User: The target is 3-deoxy-D-manno-octulosonate 8-phosphate phosphatase KdsC from Paenibacillus.

Target sequence: MFIEKASKIKLVLMDVDGTLTDGMIIMDSNGNESKHFNVKDGMGITIAHKAGMATGIISARNSDIVIRRAAELNISYVKQGINCKKNVLFEIIHEAGFKLEEVAYIGDDINDISVSREVGLSFAVLDASEELKGVVDYVLTKNGGKGAVREAIEFILKNKL

Starting minibinder: METEYREYKGKRFKIEYEPRGDKYFIRVFLLDDNGEPVSFKMEMNAPFIEEVLNEAMDYLAKQ

Predicted complex (target, then binder):
């Protein structure tokens, strides 16, 4: 069941805050922002691309830091400043020619529920909200920003033919 | 949360499960020789059927 779902995946979509990061908002008194990404997740994304999968980001926040990280990793689809992740999912698959069953999603909170219900394979990071964990196909064993994205990618690849 | 134990392909597993609407929340743990869970498990929302459990046990055995 999960093996067959994983075998169809061609696109991995992910949240940023709380998924690629640990969810901390890091700001100073001068208005500077920082984000902490994990190199293990970066390698996971590189591994996905080498295996012929595309990757993408869907984020409610808008951040130049995310643009820089996505460019560094050659992430194909970057959608920021969005109100409805489900609508953006449909935009991406229409543009790219993917089917919903070919998409995996990795998230951490309640605003990820609607998109998680639509995709072929859904994941929640270990420290995700209980509401999301009750919806997704698989709950990861690593926290957001601690290699969870790499874990999901490796799960998918281990279950491909 | 209910618990059952299984032997599958020469390995021992602990399976925890409870109903969640139309599905079950399921945890599957591989056990060592002392009956203690090893470091890896699966947590999923799925039907509580043999196909799902066998896939989970096969996946854990590969780790």
């Amino acid at each position: 069941m999960f093996i067959e779902k994983a075998s169809k995946i061609k696109l991995v979509l992910m949240d940023v805050d709380g998924t690629l990061t640990d969810g901390m908002i890091i700001m100073d008194s001068n208005g500077n922002e920082s984000k902490h990404f994990n190199v293990k997740d970066g390698m996971g994304i590189t591994i996905a691309h080498k295996a012929g999968m595309a990757t993408g980001i869907i984020s409610a926040r808008n951040s130049d830091i995310v643009i820089r990280r996505a460019a560094e990793l050659n992430i194909s689809y970057v959608k920021q400043g969005i109100n409805c992740k489900k609508n953006v999912l449909f935009e991406i698959i229409h543009e790219a020619g993917f089917k919903l069953e070919e998409v995996a999603y990795i998230g951490d909170d309640i605003n990820d529920i609607s998109v998680s219900r639509e995709v072929g394979l859904s994941f929640a990071v270990l420290d995700a909200s209980e509401e999301l964990k009750g919806v997704v196909d698989y709950v990861l064993t690593k926290n957001g920003g601690k290699g969870a994205v790499r874990e999901a990618i490796e799960f998918i690849l281990k279950n491909k033919l | 949360m209910e618990t059952e134990y299984r032997e599958y392909k020469g390995k021992r597993f602990k399976i925890e499960y409870e109903p969640r609407g139309d599905k079950y929340f399921i945890r599957v743990f591989l056990l060592d020789d002392n009956g203690e869970p090893v470091s890896f498990k699966m947590e999923m929302n799925a039907p509580f059927i043999e196909e799902v459990l066998n896939e989970a046990m096969d996946y854990l055995a590969k780790q």

All structures and outcomes here are computed, and none is confirmed by experiment.

Would you expect the binder mutations F40→N and K62→M to help it engage the target?

Reply: No, they should hinder engagement, so the starting design stays. A loop loses an aromatic ring and the helix loses a positive charge. Neither design is placed reliably on the target, so contacts cannot explain the difference.

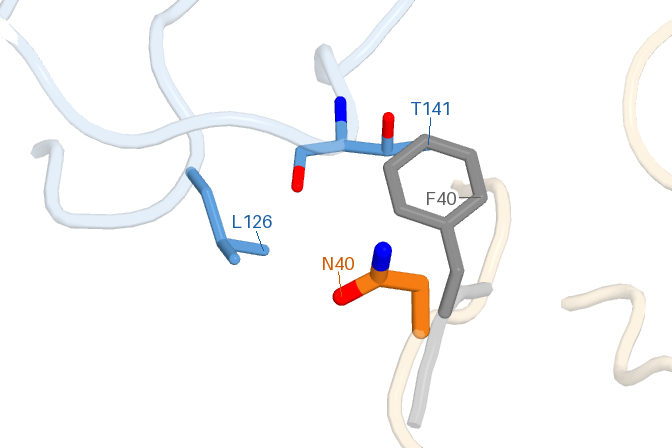
F40→N near target L126 and T141, with the old binder laid onto the new pose; the old side chain is gray, the new one orange and target residues blue. These views use one predicted model apiece and draw its polar contacts as dashes; only those that persist from model to model count as bonds in the text.

User: Quick question: do R20→I and V52→E make it bind better?

Reply: No, it is predicted to bind worse, and both are dropped. The second strand trades a charge for a hydrophobic group, and the helix does the reverse. There is still no dependable pose to interpret.

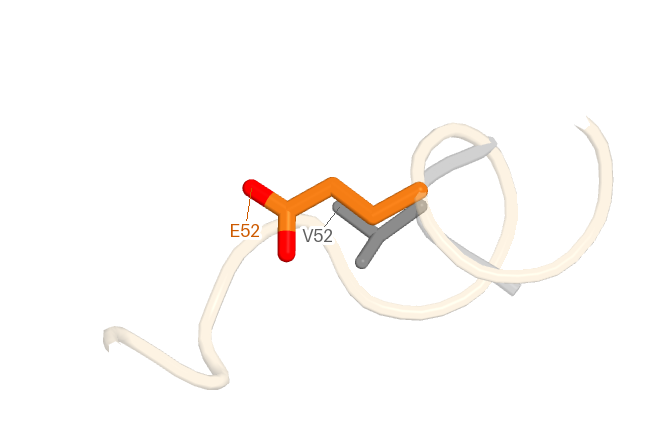
V52→E, with the old binder laid onto the new pose and no target residue close enough to draw.

User: Suppose I introduce R20→K, E43→Q, M44→F and A61→I. What happens to binding?

Reply: Predicted binding increases, making this the best design so far. A defined pose appears, with the binder's fourth strand against the target. There, Q43 pairs backbone to backbone with target V139, rests against it, and makes further hydrogen bonds to the backbone of target V139 and L140. Binder F44 lies against target F2 and Y138.

An aromatic ring plausibly suits that aromatic patch, and glutamine can donate hydrogen bonds where glutamate cannot. Binder K20 and I61 make no lasting contact, though this step isolates none of the four mutations.

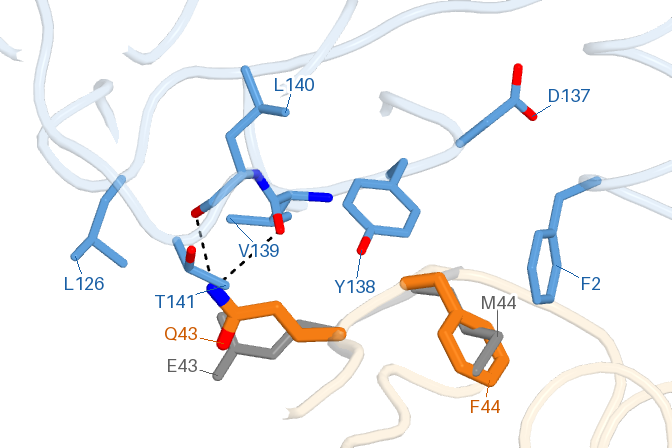
E43→Q and M44→F beside target F2, Y138, V139 and L140.

User: Would you expect I49→T and Q63→Y to help?

Reply: Yes, they should help, and both carry forward. At the binder's end, Q63 hydrogen-bonds to target K158, whereas Y63 bonds to that lysine's backbone and also leans against the residue. A ring along lysine's long carbon chain may explain the gain, although binder T49, in a loop without stable target contact, could contribute. Binder K41 loses its contact with target T141.

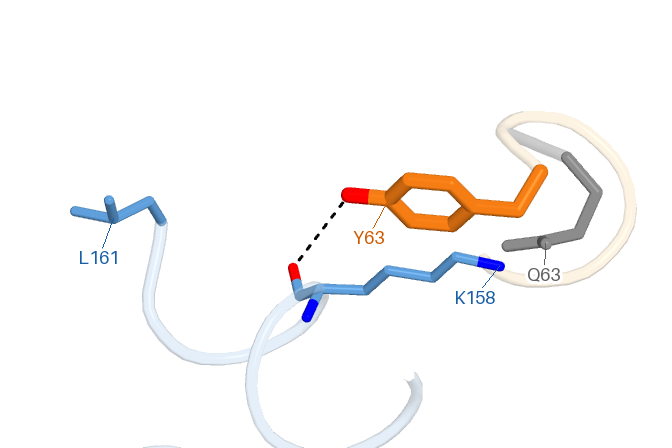
Q63→Y beside target K158 and L161.

User: Do F44→Y, V52→I, A56→M and Y59→W make it bind better?

Reply: No, it is predicted to bind far worse, so none is kept. In the best design so far, the helix sets V52 against target M1 and Y59 among target I3, F155, K158 and N159, while binder A56 has no steady partner. All four side chains grow, and the pose becomes unreliable. Crowding of the helix contacts or of the patch beneath binder F44 is a possible cause.

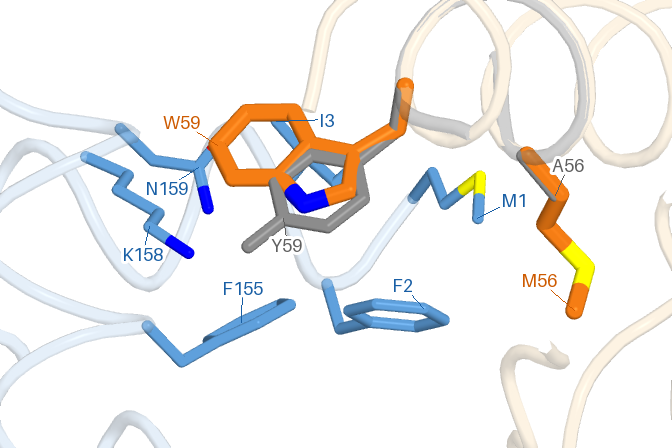
Y59→W and A56→M, laid onto the earlier design's pose near target M1, I3, F155, K158 and N159.

User: What happens to binding if I introduce N45→R alone?

Reply: Predicted binding decreases sharply, so the asparagine stays. Binder N45, on the fourth strand, hydrogen-bonds to the backbone of target K133 and V136 and pairs its own backbone with target D137. With arginine, no convincing pose remains. The short amide probably fits these backbone groups in a way that a long, charged side chain cannot.

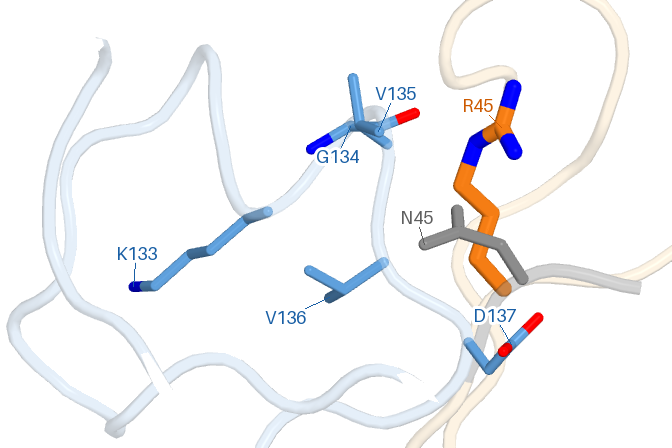
N45→R beside the target stretch from K133 to D137.

User: Would you expect F40→V and F44→L to help engagement?

Reply: No, they should hinder it greatly, and both are discarded. Binder F40 rests on target T141, a contact that valine does not hold. L44 still reaches target F2 and Y138, but perhaps fits them less well than a ring. Binder E55 gains contacts with target M1 and F2, while binder Q43 loses a hydrogen bond to target V139 and binder Y59 leaves target I3.

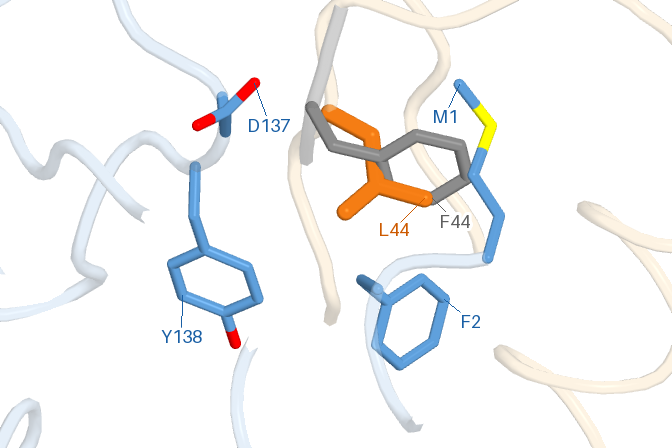
F44→L near target M1, F2, D137 and Y138.

User: Quick question: does F29→L improve binding?

Reply: No, predicted binding is worse, so it is not adopted at this step. Neither residue at this third-strand position holds a target contact. Binder M42 loses touch with target F155, which suggests an indirect effect through the binder's own packing.

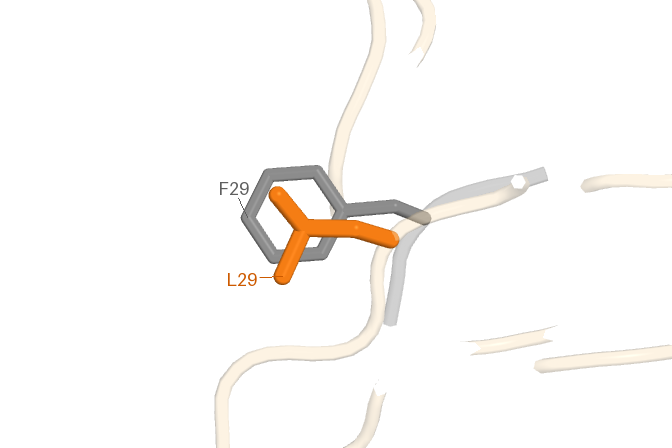
F29→L, with no target residue near enough to show.

User: Say I introduce M42→L, Q43→A, F44→M and Y63→Q. What happens?

Reply: Expected binding falls steeply, and the best design so far stands. There, binder M42 nestles against target F2, Y138 and F155. The variant reshapes that side chain, removes the amide beside target V139, and takes away the rings facing target Y138 and K158. It has no trustworthy pose, and the blame cannot be assigned to one mutation.

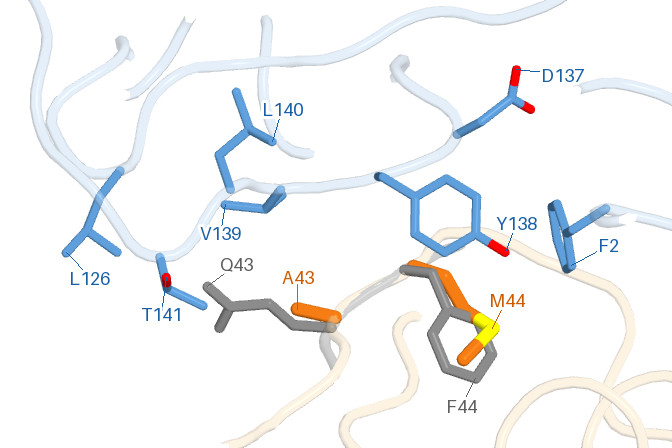
Q43→A and F44→M near target F2, Y138, V139 and L140.

User: Would you expect Q43→E and F44→S to help?

Reply: No, they should hinder engagement, and neither is kept. The binder moves to a different pose, where E43 touches target S34 and sits near the like charge of target D28, while S44 only grazes target D64 and I65. Losing the ring and charging the amide position may together make the earlier site less attractive.

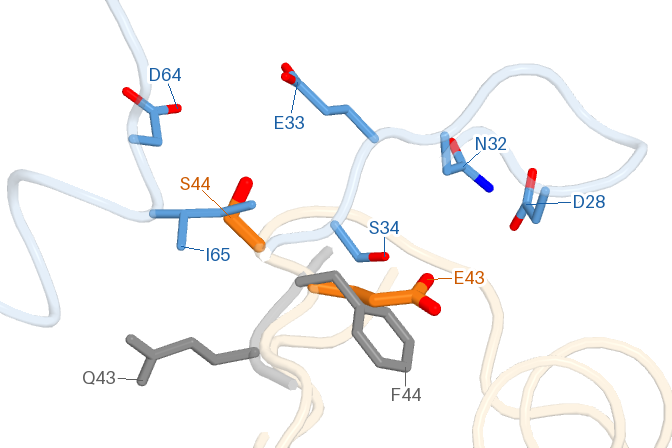
Q43→E and F44→S near target D28, S34, D64 and I65, with the old binder laid onto the new pose.

User: Do R27→E and N54→D make it bind better?

Reply: Yes, predicted binding goes up, giving a new best design so far. Neither position, on the third strand and the helix respectively, holds a target contact before or after. Elsewhere, binder N45 now touches target G134, A46 meets target M1, and E55 hydrogen-bonds to the backbone of target F2.

Binder Q43 keeps its backbone pairing but loses its other hydrogen bonds to target V139 and L140, and binder Y59 leaves target I3. The added negative charge may act indirectly, but the contacts do not show how.

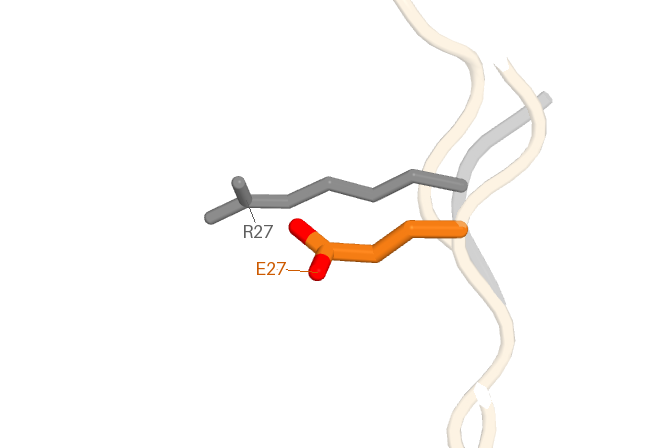
R27→E, with no target residue within drawing range.

User: What happens to binding with A46→K and Y63→V?

Reply: Modelled binding decreases greatly, so both are dropped. Binder A46, on the fourth strand, sits against target M1, and Y63 against target K158. The variant cannot be placed reliably. Lysine may be too long and polar beside the methionine, and valine too short to replace the ring.

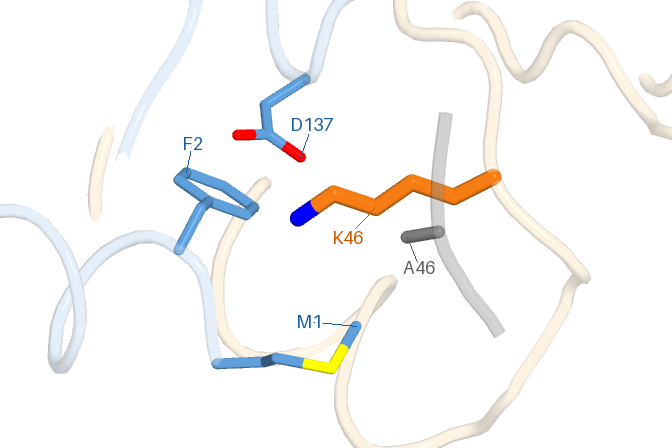
A46→K near target M1, F2 and D137.

User: Would you expect F40→L and Q43→K to help?

Reply: No, they should hinder engagement severely, and neither carries forward. The contacts of binder F40 with target T141 and of Q43 with target V139 give way to an uncertain pose. Lysine could in principle keep the backbone pairing, so its charge, its length or the missing loop ring may be responsible.

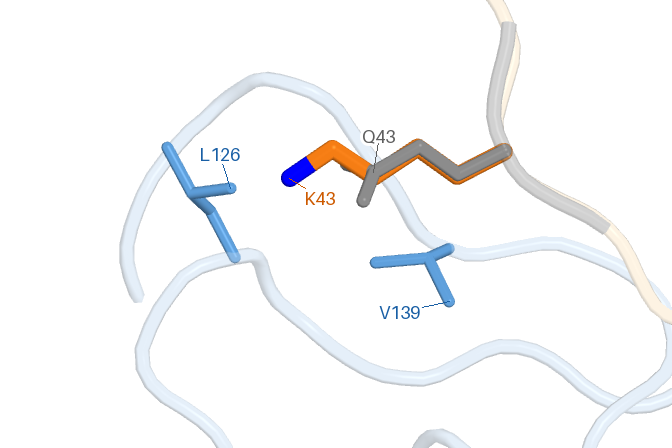
Q43→K beside target L126 and V139.

User: Quick question: do M42→P and F44→I improve binding?

Reply: No, predicted binding is far worse, and both are rejected. Binder M42 and F44 jointly cover target F2 and Y138, and without them no clear pose emerges. Proline lacks a backbone NH and tends to distort strands, while isoleucine offers no flat aromatic face. Either could disrupt this patch.

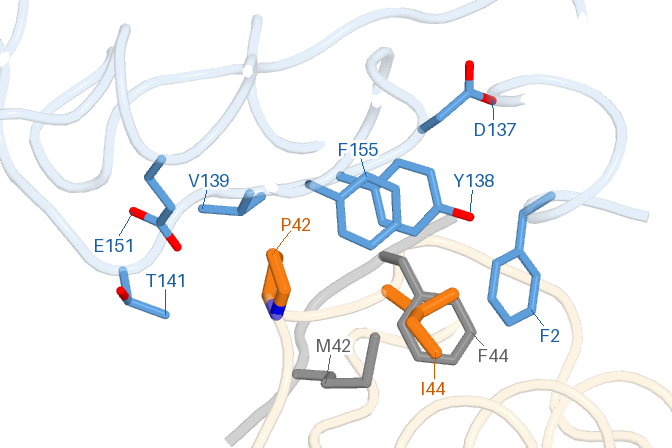
M42→P and F44→I near target F2, Y138, V139 and F155.

User: Suppose I introduce F40→I, F44→Y, A46→P and Y59→F. What happens?

Reply: Predicted binding drops sharply, leaving the best design so far unchanged. All four original residues touch the target, with Y59 against target F155 and K158, and the variant has no settled pose. A proline in the strand or an extra hydroxyl against target F2 and Y138 could be costly, but so could losing binder F40's ring or Y59's hydroxyl.

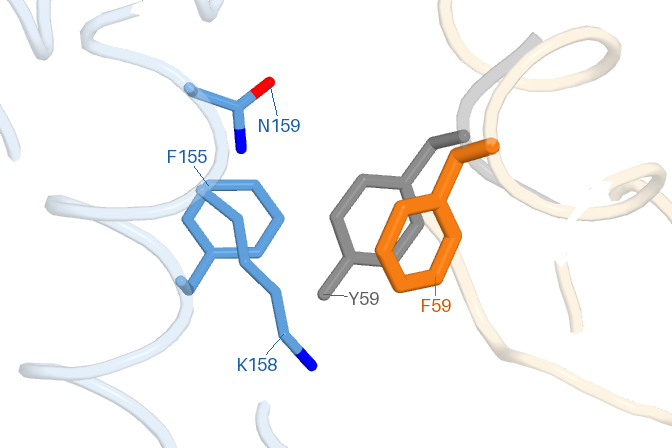
Y59→F, laid onto the earlier design's pose beside target F155, K158 and N159.

User: Would you expect F40→H and N45→S to help?

Reply: No, they should hinder engagement greatly, so neither stays. The pose becomes uncertain. Serine may be too short to reproduce asparagine's hydrogen bonds to target K133 and V136. Together with the arginine result, this suggests that the amide's shape matters, though the more polar histidine at binder position 40 may share the blame.

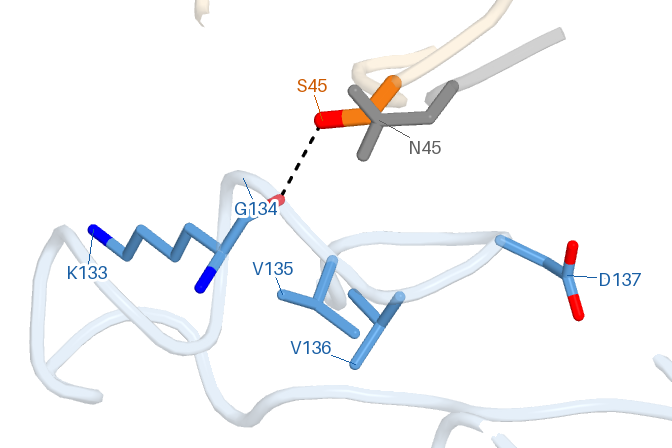
N45→S beside target K133, G134, V136 and D137.

User: Does F29→L make the current design bind better?

Reply: Yes, predicted binding goes up, and this becomes the best design so far. Binder position 29 again has no stable target contact with either residue, so contacts do not explain the gain. The same mutation is unfavorable before R27→E and N54→D are present, which could reflect sequence context or variability in the predictions.

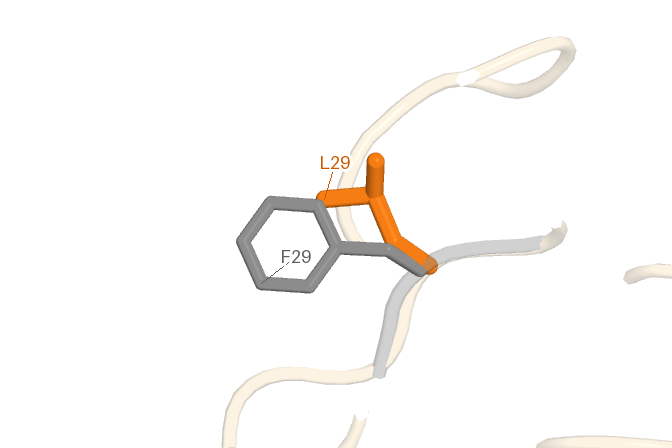
F29→L, with no target residue close enough to appear.

User: What happens if I introduce F40→V, F44→L, E55→D and Y59→H?

Reply: Expected binding decreases greatly, and all four are discarded. On the binder's helix, E55 lies against target M1, F2 and I3 and hydrogen-bonds to their backbone, while Y59 meets target F155, K158 and N159. Aspartate has less reach and histidine less surface. With two phenylalanines also gone, several weakened contacts may explain why no reliable pose remains.

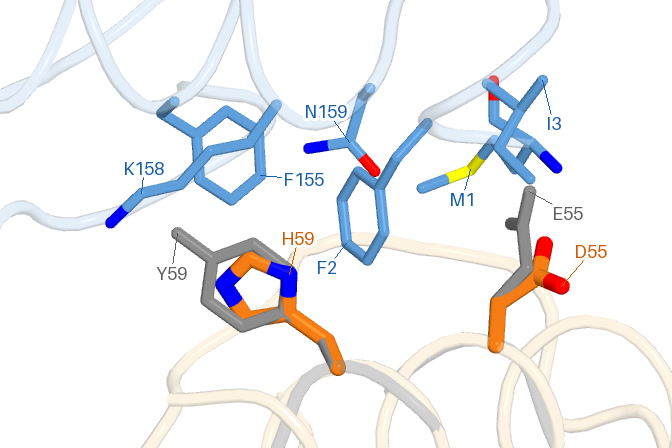
E55→D and Y59→H, laid onto the earlier design's pose near target M1, F2, I3, F155 and K158.

User: Would you expect K20→R, Q43→E, E55→T and Y63→Q to help?

Reply: No, they should hinder engagement greatly, and none is kept. Binder T55 still touches target M1 and F2 but lacks glutamate's hydrogen bonds and its contact with target I3. Binder Q63 only brushes target K158, and binder Y59 loses that lysine too.

Binder E43 retains the pairing with target V139, and position 20 skims target G134 either way. The losses along and just beyond the helix therefore seem the likelier cause, though the new charge at 43 may also matter.

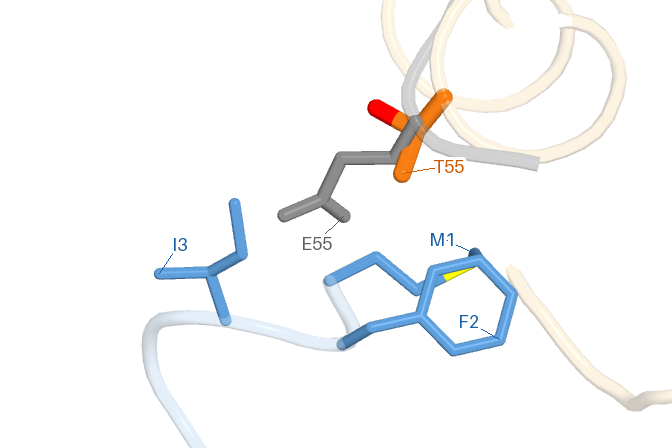
E55→T beside target M1, F2 and I3.

User: Which design comes out best overall?

Reply: It is the one combining R20→K, R27→E, F29→L, E43→Q, M44→F, I49→T, N54→D, A61→I and Q63→Y. It is predicted to bind far better than the start, with a confidently modelled interface.

Final sequence: METEYREYKGKRFKIEYEPKGDKYFIEVLLLDDNGEPVSFKMQFNAPFTEEVLDEAMDYLIKY

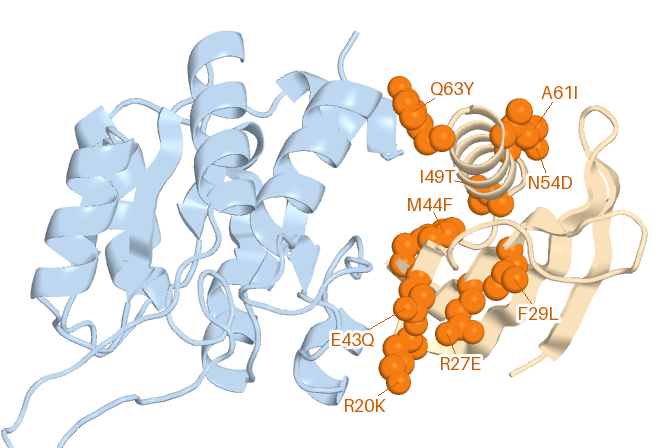
The final complex, with the target pale blue, the binder pale orange and side chains that differ from the start as orange spheres.

User: What does this target want from a binder?

Reply: The predictions favor a strand that pairs with the backbone of target D137 and V139. The clearest side-chain preference is asparagine at binder 45, bonding to the backbone of target K133 and V136. Other interface preferences rest on combined mutations: phenylalanine at 44 against target F2 and Y138, methionine at 42 on target Y138, neutral glutamine at 43, small alanine at 46 beside target M1, and a loop phenylalanine at 40 on target T141.

Along the binder's helix, they favor hydrophobic V52 against target M1, E55 reaching the target's N-terminal backbone, and Y59 against target F155, K158 and N159. Just beyond it, Y63 adds a ring against target K158.

They argue against replacing binder N45, and against combinations that put proline or new charges in the pairing strand, remove the contacting rings, shorten E55 or enlarge several interface side chains at once. Mutations away from the interface can also shift predicted binding, but as F29→L shows, the direction may differ from one design to the next.